Biochemist: Which surface does the binder cover on this KilA-N DNA-binding domain-containing protein from Rhodobacterales?

The target is: MSAAKFGRSVGLRDHGGFIALIEAGHVSAIRQKNPKTGRQQYWLSEEEIASFHGRFVTLTTLSNETGHHRNTLKSLLEASRVARFSQDDRDFGANFLREEAIAALQ

The starting nanobody is: QVQLVESGGGSVQPGGSLRLSCVVSGYTGNPIMGGWFRQVPGKGLEWVSGILLRTRGAYYADSVKGRFTISQDNAKNTVYLQMNSLKPEDTAMYYCAALVAESSSNTLRRYWGKGTQVTVSS

In silico complex, binder last:
Amino acid sequence: MSAAKFGRSVGLRDHGGFIALIEAGHVSAIRQKNPKTGRQQYWLSEEEIASFHGRFVTLTTLSNETGHHRNTLKSLLEASRVARFSQDDRDFGANFLREEAIAALQ
Amino acid sequence: QVQLVESGGGSVQPGGSLRLSCVVSGYTGNPIMGGWFRQVPGKGLEWVSGILLRTRGAYYADSVKGRFTISQDNAKNTVYLQMNSLKPEDTAMYYCAALVAESSSNTLRRYWGKGTQVTVSS
């Protein structure tokens, strides 16, 4: 699956979001040139997709996993002081470490 | 009103097994997560295990990983904790907990059972 398609499916923007996670080394992906467009693309195997879900949740995936509204979940995470996953004062959108987000639900 | 009723506690020897049950009733909202906590007298409440009720995603404290298994039966509104290879350190009062999204306000609220005693001793 292309990284751009996967990132949008979990509610992260392409630029400054899921692609930035890959380029920062937090998500493994295969880099290939698209023979039709000439653009560099990232591709995810099923194992790399599973690894993402094992380490992270987004507000979109957490809403799906709980069956509950993302704004209420956002407020819960904020009240529990669970911050967006970040590196060097940069976050990657509404993306969180899974262990921290699940702990806020306990 | 929401009620959680635990059962299955008791006394066992080290290495033994117990299965705790928690029947959840009376909710008018959407139950999000079921879980188990425990308390040793004179100590704080310790989280043991949790399960996301929609997806059955199960989570465990490091002290119980590989020995305890959380599960659910949606038809019976019941959450289970299978406890294997029990140790004296597992002796505690075990409390069932549920996180529920209230239908009227969509507010998340936690509910607790009264607890069931687990004692592991020679």

Structural biologist: A mostly helical patch spanning the target's Asn64 to Leu76 and Arg98 to Gln106, the last residue shown. Both chains are numbered sequentially, without an antibody scheme. All structures and binding effects here come from prediction, not laboratory measurement. Each trial edits the parent, the best design so far.

Biochemist: The binder's Ile32, in CDR1, rests against the target's Thr66 and His68. Tell me whether p.Ile32Val affects binding.

Structural biologist: It seems to: predicted binding weakens, and no reliable pose emerges. Valine is one carbon shorter, and may not fill that space.

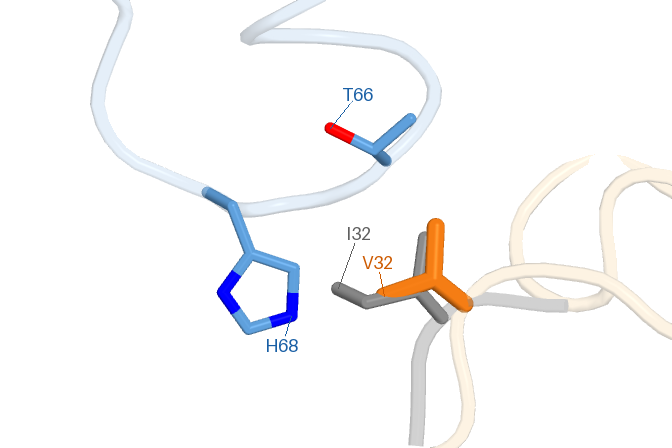
p.Ile32Val beside Thr66 and His68, with the old side chain gray, the new one orange and target residues blue. Throughout, dashed lines are the polar contacts of just the one model drawn; some don't hold up in repeat predictions, and the text doesn't count them.

Biochemist: Gly50, in CDR2, grazes the target's Gln106. Does the p.Gly50Tyr variant bind less well than the parent?

Structural biologist: Yes, less well in the prediction, and its placement is uncertain. A ring replacing a hydrogen probably crowds the target's chain end.

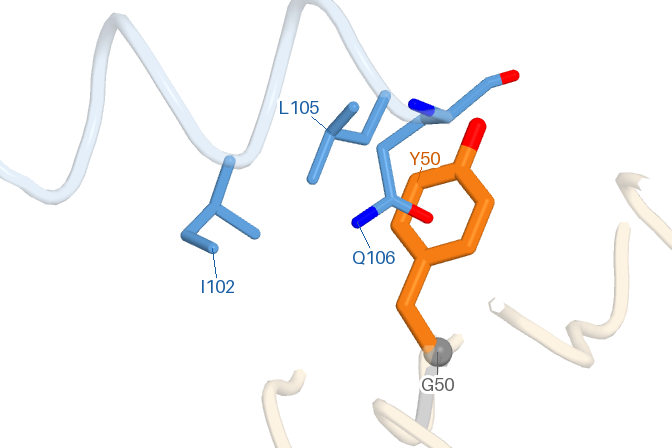
p.Gly50Tyr, laid onto the parent's pose, with Ile102, Leu105 and Gln106.

Biochemist: Pro31, in CDR1, has no consistent target contact. Is p.Pro31Ile harmful or helpful?

Structural biologist: Helpful, the prediction suggests, so this becomes the parent. Ile31 makes no consistent contact either, though the binder's Asn106 now meets the target's His69. Removing proline's backbone constraint may let the loops settle differently, but the contacts don't establish that.

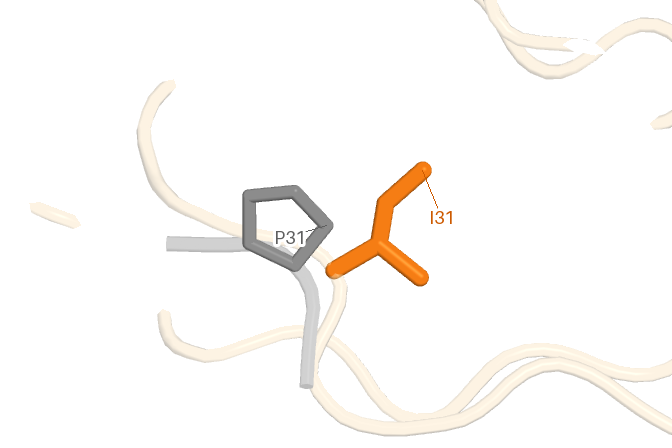
p.Pro31Ile, with no target residue close enough to draw.

Biochemist: Arg110, in CDR3, lies against the target's Gln106 and hydrogen-bonds to the backbone of Ala104 and Gln106. How would you characterise the impact of p.Arg110Phe on the bound state?

Structural biologist: The modelled bound state is greatly destabilised, with no trustworthy pose. Phenylalanine offers neither hydrogen bonds nor positive charge, both of which probably suit the exposed carbonyls at a helix's end.

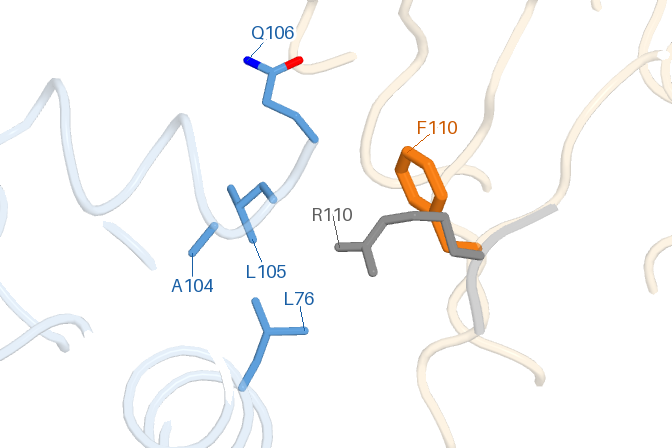
p.Arg110Phe, laid onto the parent's pose, with Ala104, Leu105 and Gln106.

Biochemist: Tyr59, in CDR2, touches the target's Arg98 and Ile102 and hydrogen-bonds to Arg98. Does p.Tyr59Phe bring about stronger binding?

Structural biologist: No, predicted binding weakens sharply, and the complex is poorly defined. Only the hydroxyl is removed, so its hydrogen bonding seems to matter beyond the ring's packing.

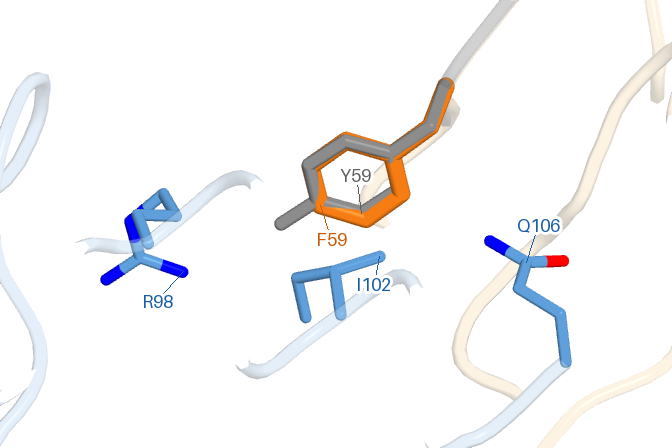
p.Tyr59Phe, laid onto the parent's pose, with Arg98 and Ile102.

Biochemist: Arg54, in CDR2, hydrogen-bonds to the backbone of the target's Asn64 and lies along Glu65 and Thr66. Does p.Arg54Thr represent an improvement?

Structural biologist: No, a large predicted regression, without a dependable pose. Threonine is probably too short to reach that backbone, and it removes a positive charge near the acidic Glu65.

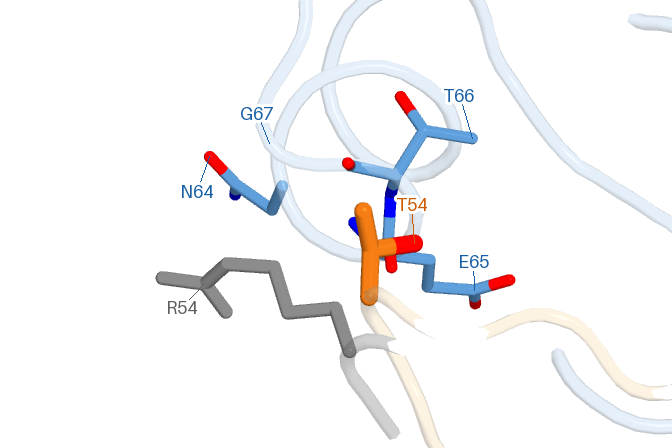
p.Arg54Thr, laid onto the parent's pose, with Asn64, Glu65 and Thr66.

Biochemist: Neighbouring Thr55 sits against the target's Glu65. Tell me whether p.Thr55Lys affects binding.

Structural biologist: It seems to: computed binding is far weaker, with no settled placement. Lysine might look a natural partner for glutamate, but a compact side chain may fit better, and the binder's Arg54 and Arg56 already supply positive charge.

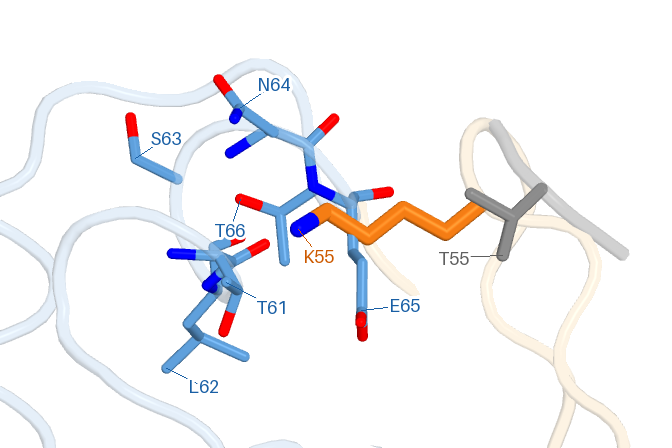
p.Thr55Lys, laid onto the parent's pose, with Asn64, Glu65 and Thr66.

Biochemist: Ala101, in CDR3, contacts the target's His68. Does the p.Ala101Ser variant bind less well than the parent?

Structural biologist: No, it is predicted to bind better, and becomes the parent. Ser101 only brushes His68. The binder's Phe37 and Trp47 gain contact with the target's Ala103, and Trp47 with Glu99. Meanwhile the binder's Met33, Tyr59 and Asn106 lose contact with the target's Gln106, Ile102 and His69, respectively. The benefit may come from a small shift in seating.

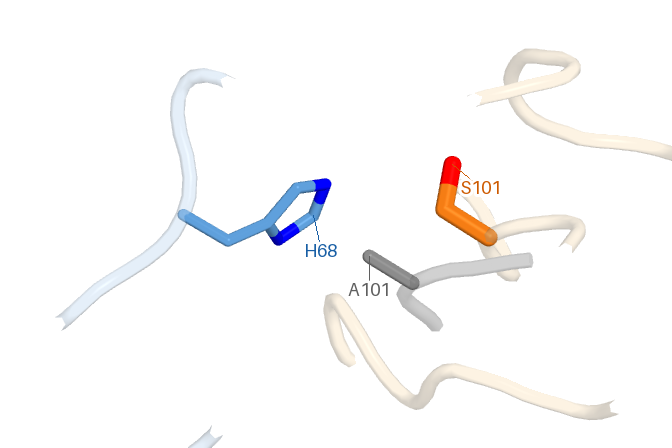
p.Ala101Ser beside His68.

Biochemist: Arg110 now touches the target's Leu105 and Gln106, hydrogen-bonding to the latter's backbone. Is p.Arg110Gly harmful or helpful?

Structural biologist: Very harmful, by the prediction, and the pose is unresolved. A large ring and no side chain at all both fare badly, which points to arginine's long, polar reach.

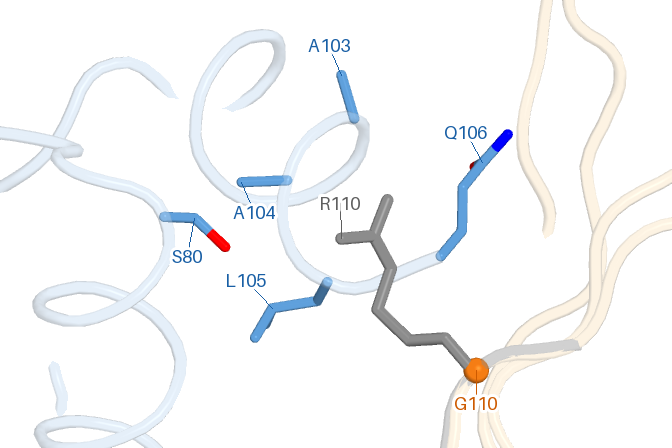
p.Arg110Gly, laid onto the parent's pose, with Ala104, Leu105 and Gln106.

Biochemist: Ala98, at the base of CDR3, just skims the target's Gln106. How does p.Ala98Thr affect the bound state?

Structural biologist: It is strongly destabilised in the model, with no credible pose. So faint a contact explains little; a branched side chain might disturb the loop's footing.

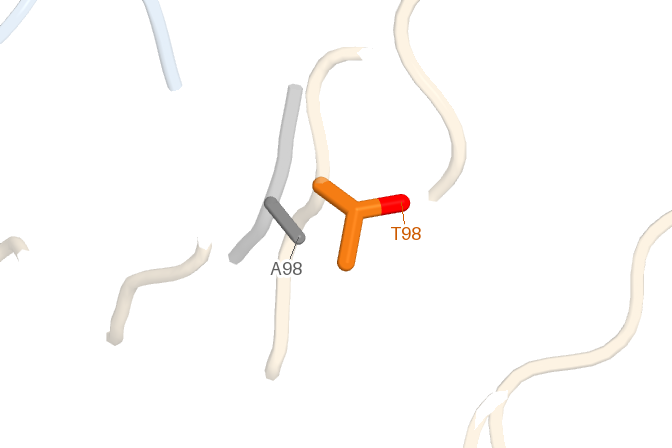
p.Ala98Thr, with no target residue close enough to draw.

Biochemist: Ala97 also lies at the fringe of the target's Gln106. Does p.Ala97Asp bring about stronger binding?

Structural biologist: No, binding is expected to weaken greatly, and the placement is doubtful. Aspartate adds bulk and charge where space is probably tight.

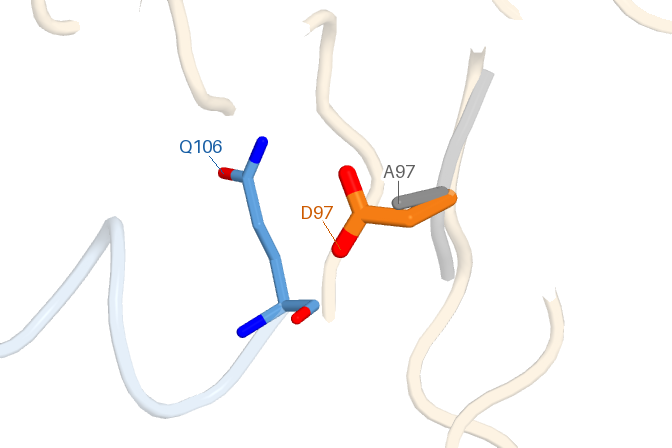
p.Ala97Asp, laid onto the parent's pose, with Gln106.

Biochemist: Gly50 now lightly touches the target's Ile102 and Gln106. Is p.Gly50Asp an improvement?

Structural biologist: No, a large computed regression, with no firm pose. Tyrosine and aspartate differ chemically, yet both lose, suggesting too little room for a side chain.

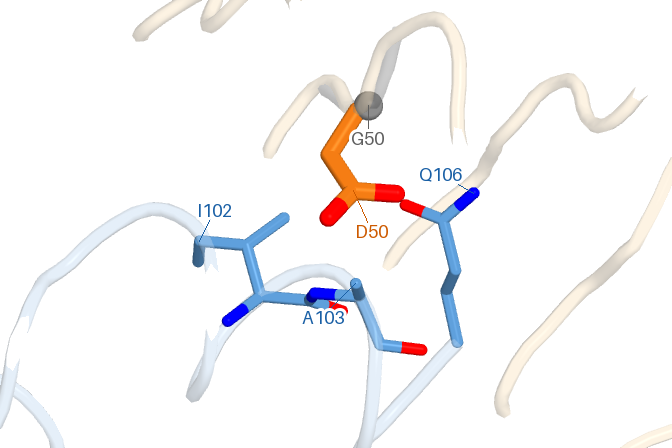
p.Gly50Asp, laid onto the parent's pose, with Ile102, Ala103 and Gln106.

Biochemist: Gly35, in CDR1, makes glancing contact with the target's Gln106. Tell me whether p.Gly35His affects binding.

Structural biologist: It seems to: predicted binding drops steeply, leaving no convincing pose. Histidine probably fills space that the target's chain end needs.

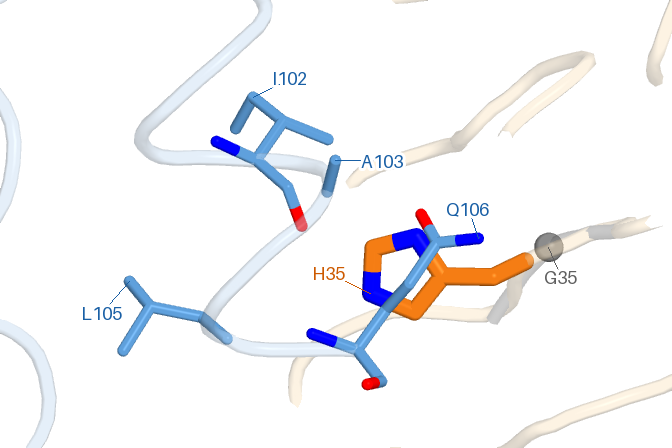
p.Gly35His, laid onto the parent's pose, with Ile102, Leu105 and Gln106.

Biochemist: Ile32 still rests against the target's Thr66 and His68. Does the p.Ile32Tyr variant bind less well than the parent?

Structural biologist: Yes, far less well in the model, which cannot place it with confidence. With smaller valine and larger tyrosine both worse, the site seems matched to isoleucine's size and shape.

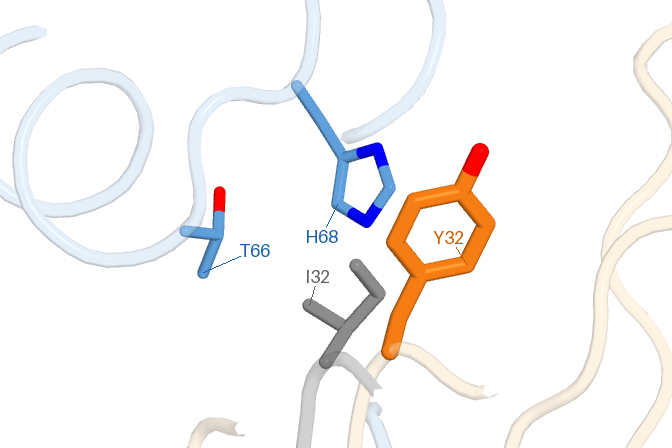
p.Ile32Tyr beside Thr66 and His68.

Biochemist: Ala97 remains in marginal contact with the target's Gln106. Is p.Ala97Phe harmful or helpful?

Structural biologist: Very harmful, the prediction suggests, with no clear pose. A hydrophobic replacement loses as the charged one does, so size is the likely problem, whether for the interface or the nanobody's own packing.

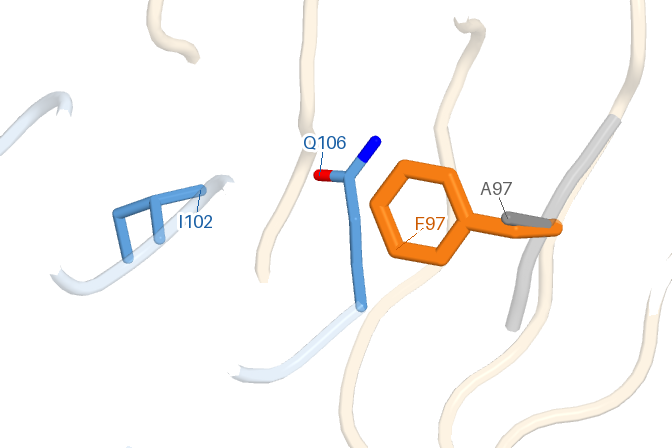
p.Ala97Phe, laid onto the parent's pose, with Ile102 and Gln106.

Biochemist: Leu52, in CDR2, touches the target's Glu65 and Ile102. How would you characterise the impact of p.Leu52Phe on the bound state?

Structural biologist: The modelled bound state is greatly stabilised, and the edit is kept. Phe52 retains both contacts and adds the target's Leu62 and Thr66, so the ring probably fills a largely hydrophobic hollow between two helices. The binder's Tyr59 gains a hydrogen bond to Glu65 and regains Ile102, while Met33 regains Gln106. The binder gives up Arg54's contact with Thr66, Lys65's salt bridge to Glu99 and Asn106's hydrogen bond to His68.

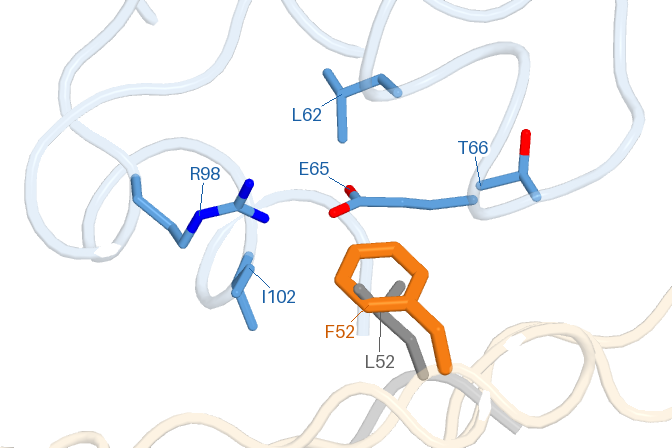
p.Leu52Phe with Leu62, Glu65, Thr66 and Ile102.

Biochemist: Which design is best overall?

Structural biologist: The one carrying p.Pro31Ile, p.Ala101Ser and p.Leu52Phe. Its interface is confidently modelled, and its predicted binding is far better than the starting design's.

Its sequence is: QVQLVESGGGSVQPGGSLRLSCVVSGYTGNIIMGGWFRQVPGKGLEWVSGIFLRTRGAYYADSVKGRFTISQDNAKNTVYLQMNSLKPEDTAMYYCAALVSESSSNTLRRYWGKGTQVTVSS

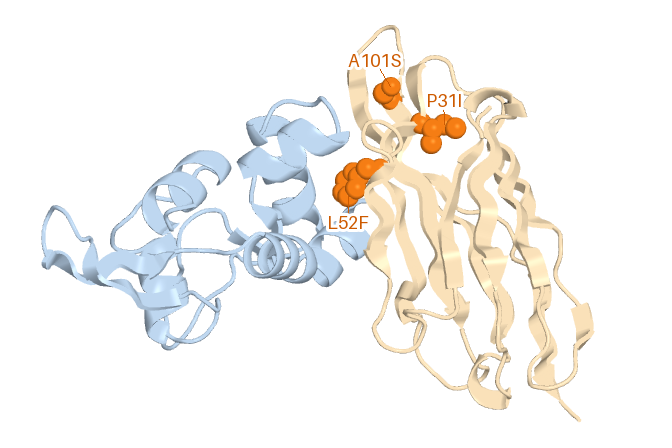
The final complex, with the target pale blue, the binder pale orange and side chains that differ from the start as orange spheres.

Biochemist: What does this target want from a binder?

Structural biologist: The predictions favor close hydrophobic packing bordered by hydrogen bonds. On the binder, that means phenylalanine at 52, bridging the target's Leu62 and Ile102, and isoleucine at 32, against Thr66 and His68. Arginines at 54 and 110 reach the target's backbone, tyrosine at 59 supplies a hydroxyl, and compact threonine at 55 sits against Glu65. Isoleucine at 31 and serine at 101 seem to help indirectly. The binder's Met33, Phe37, Trp47, Leu99 and Leu108 also make contacts, though no trial tests them.

The predictions disfavor stripping those hydrogen-bonding groups, resizing position 32, placing lysine at 55, or enlarging the binder's Gly35, Gly50, Ala97 and Ala98. Those small residues hardly touch the target, yet staying small appears to help accommodate its Gln106.